Mutating a minibinder against a Nocardioides TadE-like protein

The target is a TadE-like domain-containing protein from Nocardioides.

Target sequence: MPLLFLILFGTLQYGFYFFSLQAGNQAAREAARRAAVGDMPTCTAFVDYVKSRVGRANFGNTITVKRTYTNAAPNTLPATEVGDLVTVTVSYRSIDMNVPFIPTPGGTAQIETSADTRVERVEALPAVAPETCS

Starting minibinder: DKEKEKEELKKQITITIILIIIDLSILEFLLKKPPSKETEFEIKLAIITIIILIINLKAQIENLKELEQ

Structure prediction before any mutation:
């Protein structure tokens, strides 16, 4: 029965990894939509929102959040305008169960997800170039 | 880009389906065994893992549909 337990725990490990990956993808997409309408203008509020959307899918591991703005028009920098691209990147580790003889998904169970959307409103947006939130 | 993200997602879907098939085969094998504390735990673990994998598969397919729009 040791082989059976290895296979069951191996598939459970992959289940947790895919769960974390889906949670990260969803958190990034929802955070990007919120940023696009000028919600959560402070970096602290934005990071807290992303962490709440990840929930427990990070298994207590540190979550790194990046929010960057890319201007659609090259003539005016660093001001953020409607039509600019906002990119949100969410990074963290999933759980690593160290199942013997079975490779850990993502190498070290590392998750890195991102989402892009266009800025729709500029109220309460930062007036300056891309920043890293942590 | 969008095409790379679709290919990666299709790979994830394929892996998830394979894992479900593996766990269903294990569950069928365990259900043929006489009841014991160890067998009951293995059955519960298999069922929980299959449920997690099915939820993941549904989410993966929905994400793929969004990318194809």
């Amino acid at each position: 029965m040791p082989l059976l337990f290895l296979i069951l725990f191996g598939t459970l490990q992959y289940g947790f990894y895919f769960f974390s990956l889906q949670a990260g993808n969803q958190a990034a997409r929802e955070a990007a939509r919120r940023a696009a309408v000028g919600d959560m203008p402070t970096c602290t509020a934005f990071v807290d929102y992303v962490k709440s959307r990840v929930g427990r899918a990070n298994f207590g591991n540190t979550i790194t959040v990046k929010r960057t703005y890319t201007n659609a028009a090259p003539n005016t920098l660093p001001a953020t305008e409607v039509g600019d691209l906002v990119t949100v990147t969410v990074s963290y580790r999933s759980i690593d169960m160290n199942v013997p003889f079975i490779p850990t998904p993502g190498g070290t169970a590392q998750i890195e997800t991102s989402a892009d959307t266009r800025v729709e409103r500029v109220e309460a947006l930062p007036a300056v170039a891309p920043e890293t939130c942590s | 880009d969008k095409e790379k993200e679709k290919e990666e997602l299709k790979k994830q879907i394929t892996i998830t389906i394979i894992l479900i098939i593996i766990d269903l085969s294990i569950l069928e094998f365990l259900l043929k065994k006489p009841p014991s504390k160890e067998t009951e735990f293995e059955i519960k673990l298999a069922i929980i893992t299959i449920i997690i994998l099915i939820i993941n598969l549904k989410a993966q397919i929905e994400n793929l549909k969004e990318l194809e729009q």

All structures and binding effects described here are computer predictions, not measurements.

What happens when the starting binder takes I15L in its first helix and T49M in its second?

Prediction: The modelled interface deteriorates sharply. Originally, binder Ile15 rests against target Phe18, and binder Thr49 against target Thr11 and Leu12. The mutant cannot be placed reliably on the target. Methionine may be too bulky here, but the step does not separate the two mutations.

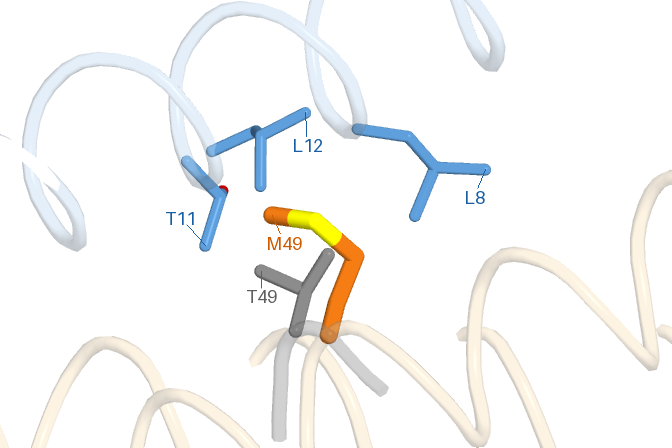
T49M beside target Leu8, Thr11 and Leu12, with the old side chain gray, the new one orange and target residues blue. In every panel, a dashed line is a polar contact in that particular model; the text counts only contacts that most of the models share.

Does Q60N, in the second helix, make a difference?

Prediction: The mutant is predicted to bind far more weakly. Binder Gln60 only grazes target Phe18 and Gln22, yet shortening it by one carbon leaves no dependable model of the complex. Such light contacts do not explain so large an effect.

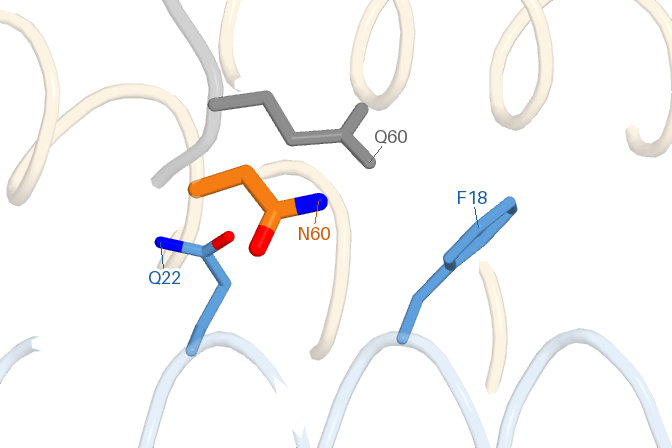
Q60N near target Phe18 and Gln22.

How does the starting design respond to I26N, L30Y and F41I together?

Prediction: Predicted affinity decreases steeply. Binder Ile26 lies against target Leu4, Ile7 and Leu8, whereas asparagine keeps only Leu4. The new Tyr30 also leans on that leucine, but Ile41 loses the original ring's contact with target Phe5. Elsewhere, binder Glu5 gains a salt bridge to target Arg29, and binder Ile52 leaves target Gly15. Lost hydrophobic packing probably outweighs the gains.

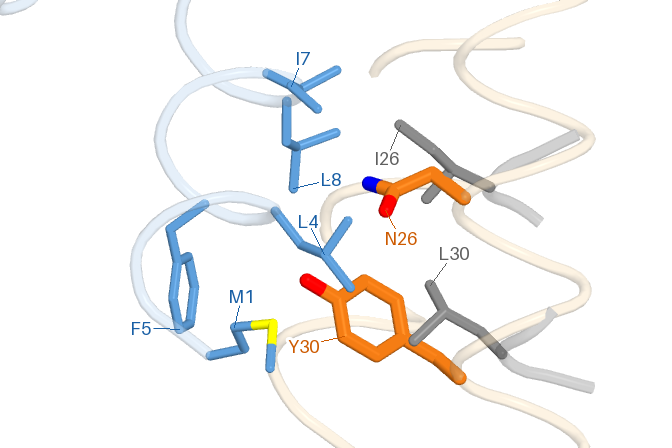
I26N and L30Y with target Leu4, Phe5, Ile7 and Leu8.

What about trimming a first-helix side chain with I15V?

Prediction: Predicted affinity is about the same. Valine still meets target Phe18, suggesting that isoleucine's extra carbon is dispensable. The starting sequence remains the best design so far.

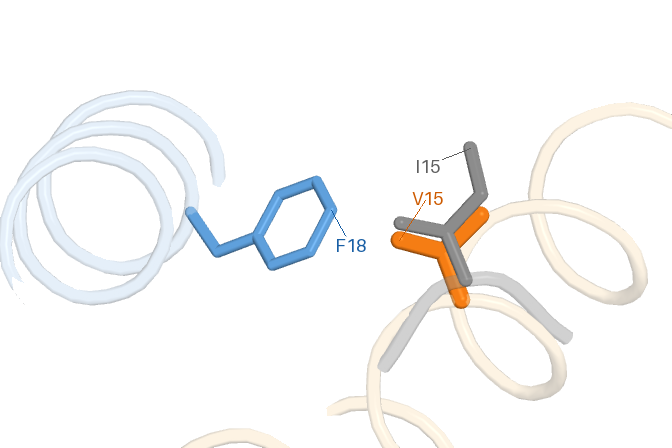
I15V next to target Phe18.

Does moving a side-chain branch in the second helix, with I52L, matter?

Prediction: This mutation is predicted to boost binding. Binder Ile52 sits against target Gly15, and leucine keeps that contact while also reaching target Phe16. Binder Glu42 picks up target Leu8 as well. Glycine leaves a hollow on a helix surface, and leucine's shape may fit its rim better. I52L is carried forward.

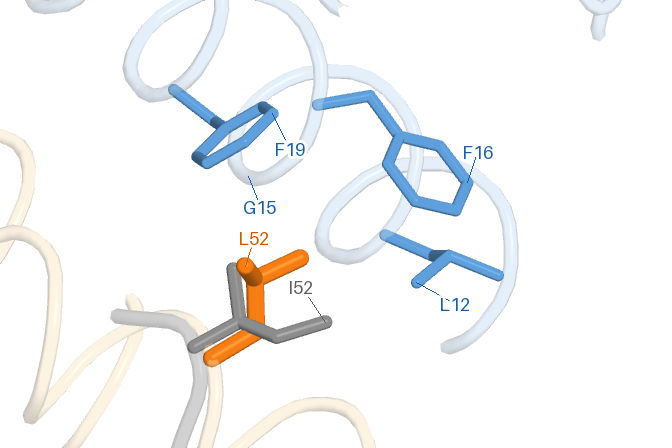
I52L with target Leu12, Gly15, Phe16 and Phe19.

What follows from adding L19K, L53R and N56T?

Prediction: The calculation strongly disfavors the trio, and no reliable complex emerges. Beforehand, binder Leu19 touches target Thr11 and Tyr14, and binder Leu53 brushes target Thr11 and Gly15. Binder Asn56 hydrogen-bonds to the target's Gly15 backbone while lying against its Phe18 and Phe19. Placing positive charges on this uncharged surface could be costly, as could shortening the asparagine.

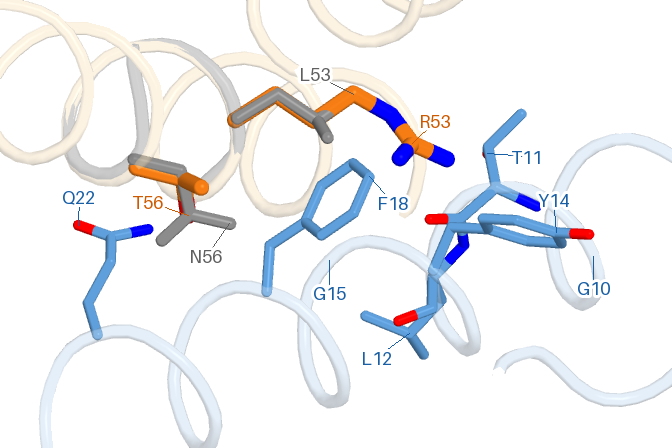
N56T and L53R, overlaid on the earlier design's pose, near target Thr11, Tyr14, Gly15 and Phe18.

What does K6I do near the start of the first helix?

Prediction: Modelled binding is essentially unchanged. Neither lysine nor isoleucine makes lasting contact with the target. Binder Leu30 settles against target Leu4 without evident benefit, and the mutation is not kept.

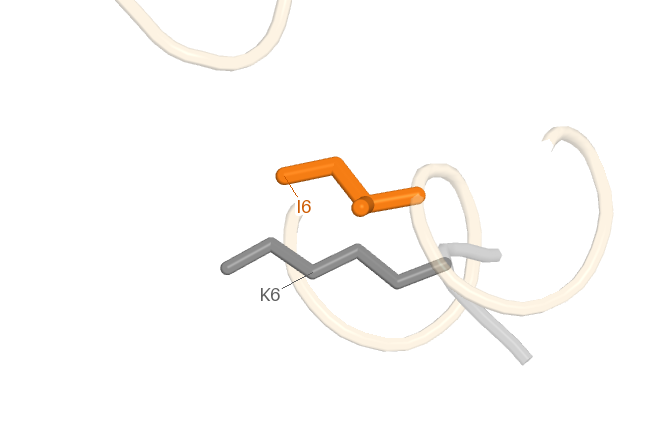
K6I, with no target residue close enough to draw.

How do L19F, Q60M and E66D fare as a group?

Prediction: The calculation has no clear preference. Binder Phe19 covers target Thr11 and Tyr14, as leucine does. Binder Met60 adds target Phe18 to glutamine's contact with target Gln22. Meanwhile, binder Asp66 loses a faint touch on target Arg29, and binder Glu42 leaves target Leu8. Gains and losses may cancel, and the group is set aside.

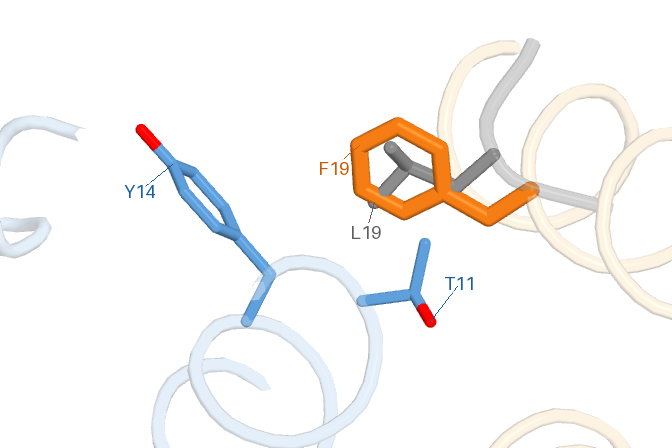
L19F beside target Thr11 and Tyr14.

What if the second helix takes T49A?

Prediction: Predicted affinity holds steady. Alanine only skims target Thr11 and Leu12, which threonine contacts more fully, so that packing seems to contribute little. The best design so far keeps Thr49.

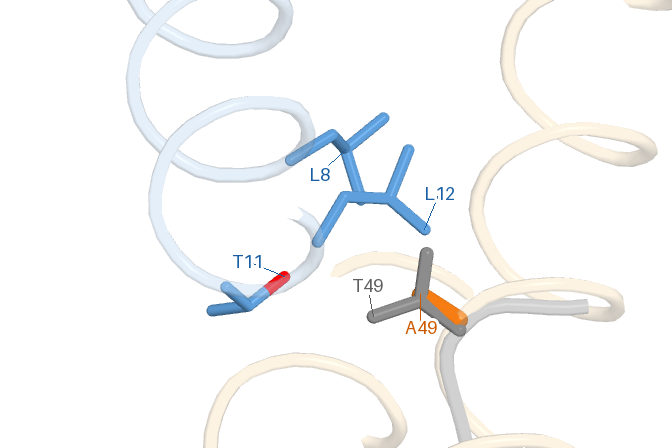
T49A with target Leu8, Thr11 and Leu12.

And T49S together with L53H, one helical turn away?

Prediction: The modelled interface improves. Binder Ser49 stays against target Leu12 and now hydrogen-bonds to target Thr11. Binder His53 replaces leucine's glancing contacts with a hydrogen bond to the backbone of that same threonine. Matching a polar spot on an otherwise greasy helix plausibly helps, although neither mutation can be credited alone. Both are carried forward.

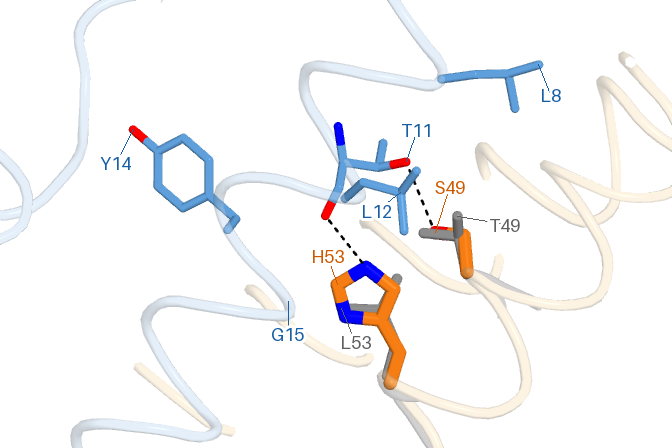
T49S and L53H near target Thr11, Leu12 and Gly15.

What comes of combining E5Q, Q60M and E66A?

Prediction: The design is predicted to bind more tightly. Binder Gln5 hydrogen-bonds to the backbone of target Ser114, in a strand, whereas glutamate has no stable partner. Binder Met60 again adds target Phe18 to the contact with target Gln22. Binder Ala66 trades the salt bridge that glutamate now makes with target Arg29 for simple packing, and binder Glu42 gains target Met1. Q60M also appeared in a neutral step, so the benefit may depend on the other changes. All three join the best design so far.

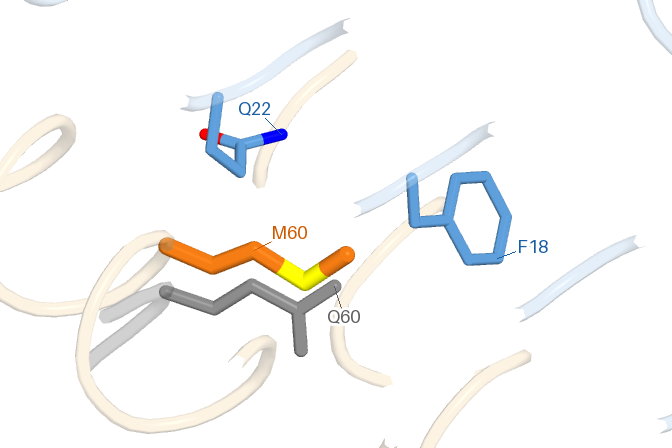
Q60M beside target Phe18 and Gln22.

How does this design take L52A, M60E and E62K, all in the second helix?

Prediction: Together they are predicted to diminish binding greatly. Binder Leu52 now spans target Gly15, Phe16 and Phe19, and alanine holds none of them. Binder Glu60 keeps target Gln22 but drops Phe18, while binder Lys62 gives up a marginal contact with target Gln26. Binder Asn56 also loses a hydrogen bond to the target's Phe19 backbone, and binder Ala66 parts from target Arg29. Uncovering the target's aromatic rings is a likely cause, and the mutations are discarded.

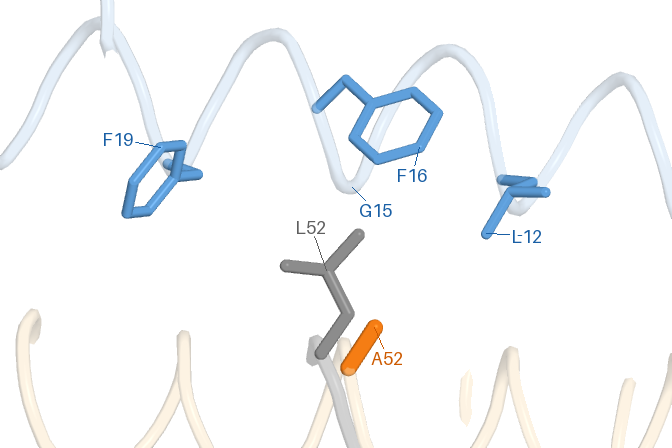
L52A with target Leu12, Gly15, Phe16 and Phe19.

What about L19A and I26E in the first helix?

Prediction: There is a large decrease in predicted affinity. Binder Leu19 normally meets target Tyr14, and binder Ile26 meets target Leu4, Ile7 and Leu8. The mutant has no trustworthy bound arrangement. Shrinking one hydrophobic side chain and charging the other probably leaves the helix poorly matched to this nonpolar surface.

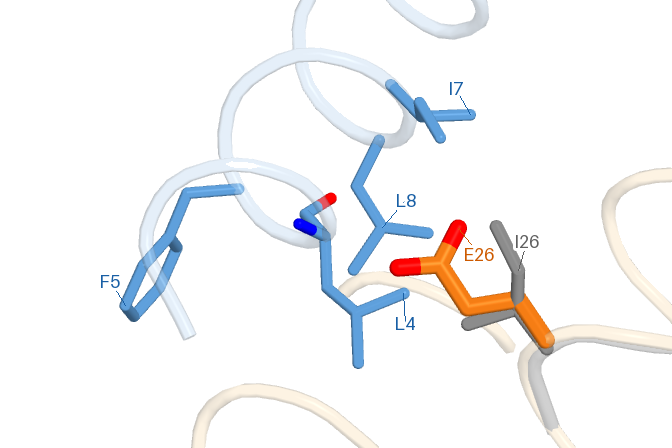
I26E, overlaid on the earlier design's pose, near target Leu4, Ile7 and Leu8.

Does I48V, in the second helix, change anything?

Prediction: Computed binding stays level. Either side chain only brushes target Leu12, which suggests a peripheral position. Binder Glu42 loses target Met1 at no apparent cost, and Ile48 stays.

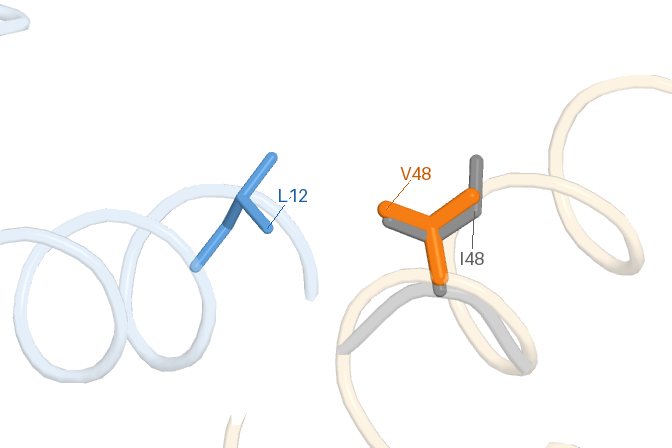
I48V next to target Leu12.

What is the effect of F41Y and A59H, toward opposite ends of the second helix?

Prediction: The pair is neither favored nor disfavored by the calculation. Binder Tyr41 takes over phenylalanine's contact with target Phe5, and binder His59 meets target Gln22 just as alanine does. Binder Glu42 again leaves target Met1. The larger side chains find no new partners and are not adopted.

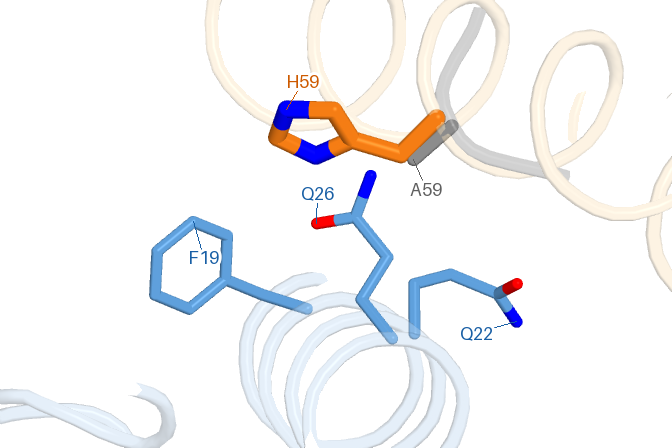
A59H with target Phe19, Gln22 and Gln26.

What if E42Q removes a charge from the second helix?

Prediction: The mutant is predicted to bind about equally well. Binder Gln42 keeps target Phe5 and Leu8 and exchanges Met1 for Leu4. Binder Leu30 also gains target Leu4, while binder Lys33 loses target Met1. The charge seems unimportant to this packing, and the best design so far stands.

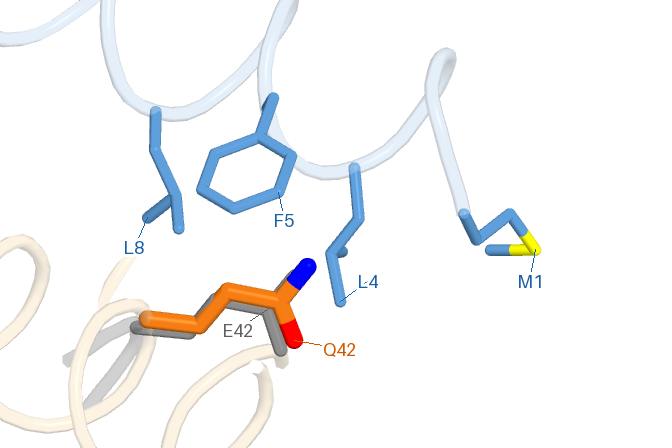
E42Q among target Met1, Leu4, Phe5 and Leu8.

How does F41Y behave on its own?

Prediction: The modelled interface is comparable. Either ring lies against target Phe5, so the added hydroxyl appears tolerated, even though binder Glu42 slips away from target Met1. The binder retains Phe41.

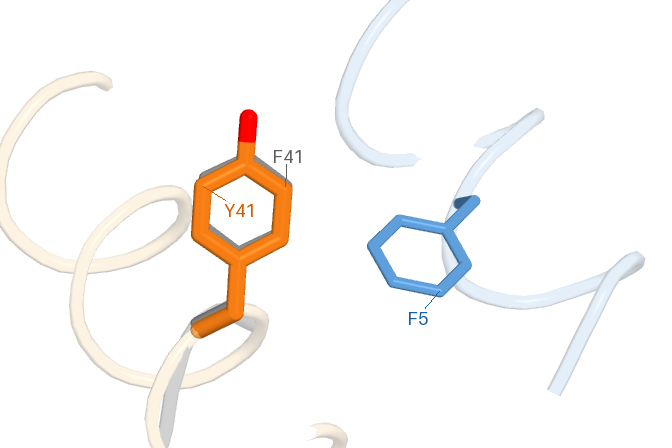
F41Y beside target Phe5.

What happens with D23S in the first helix, K33Q in the loop and I55K in the second helix?

Prediction: Expected affinity hardly moves. Binder Asp23 hydrogen-bonds to target Thr11, which serine merely grazes. Binder Gln33 loses lysine's contact with target Met1, and position 55 has no regular partner either way. Elsewhere, binder Ser49 loses its bond to target Thr11 and binder Leu52 leaves target Phe19, while binder His53 gains target Gly15. The contacts do not explain why these losses cost so little. None of the mutations is kept.

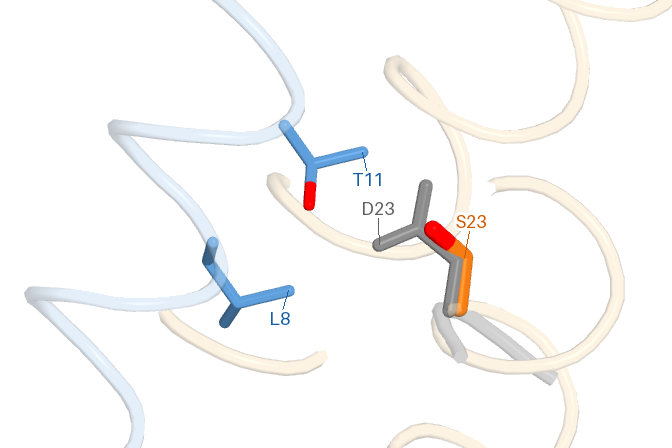
D23S with target Leu8 and Thr11.

What does an aromatic ring do in the first helix, introduced by I22F?

Prediction: Predicted binding is much as before. Binder Ile22 lightly touches target Ile7 and Thr11, while phenylalanine sits firmly against Ile7, and binder Ser49 regains target Leu12. However, binder Leu19, Asp23 and Ile26 lose packing against target Tyr14, Thr11 and Ile7, respectively. The ring may simply redistribute contact, and it is not carried forward.

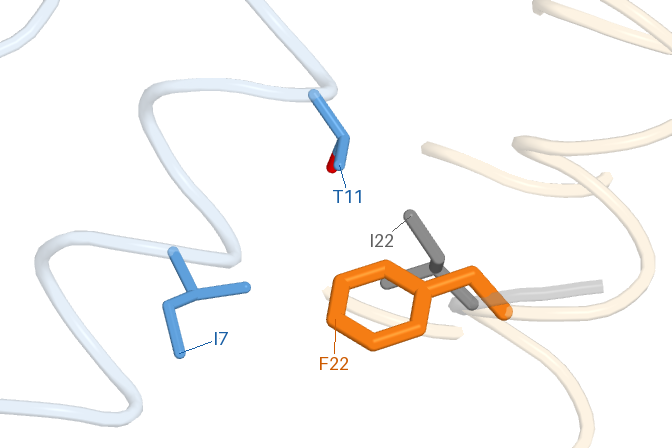
I22F near target Ile7 and Thr11.

The best design overall carries E5Q, T49S, I52L, L53H, Q60M and E66A, and is predicted to bind far more tightly than the starting design.

Final sequence: DKEKQKEELKKQITITIILIIIDLSILEFLLKKPPSKETEFEIKLAIISIILHIINLKAMIENLKALEQ

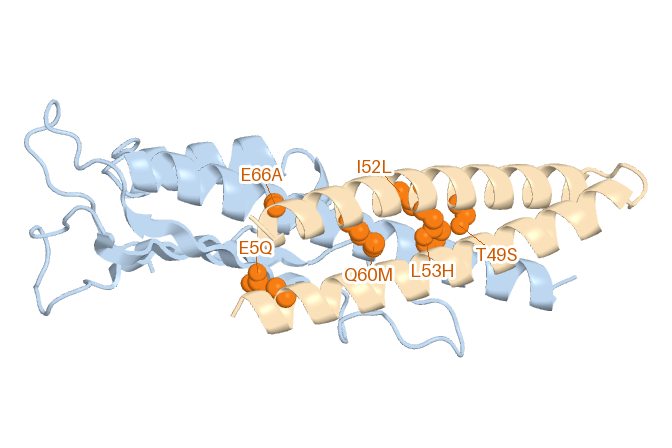
The final complex, with the target pale blue, the binder pale orange and side chains that differ from the start as orange spheres.

For this target, the predictions favor hydrophobic coverage of the helical stretch from its Leu4 to its Phe19. On the binder, that means isoleucine or valine at 15, leucine or phenylalanine at 19, isoleucine at 26 and an aromatic ring at 41. Leucine is preferred at 52, over target Gly15 and its aromatic neighbors, and methionine at 60 belongs to a favored combination.

The calculation also favors well-placed polar groups: the binder's Ser49 and His53 together at target Thr11 and, within its combination, Gln5 at the target's Ser114 backbone. The best model retains hydrogen bonds from binder Asn56 to the target backbone and from binder Asn63 to target Gln22 and Arg29, though neither position is varied alone.

The predictions disfavor asparagine at binder position 60. They also disfavor combinations that put charge at 19, 26, 53 or 60, asparagine at 26, alanine at 19 or 52, methionine at 49 or threonine at 56, although individual blame is uncertain. The favored binder keeps its nonpolar face intact and adds hydrogen bonds where the target offers a partner.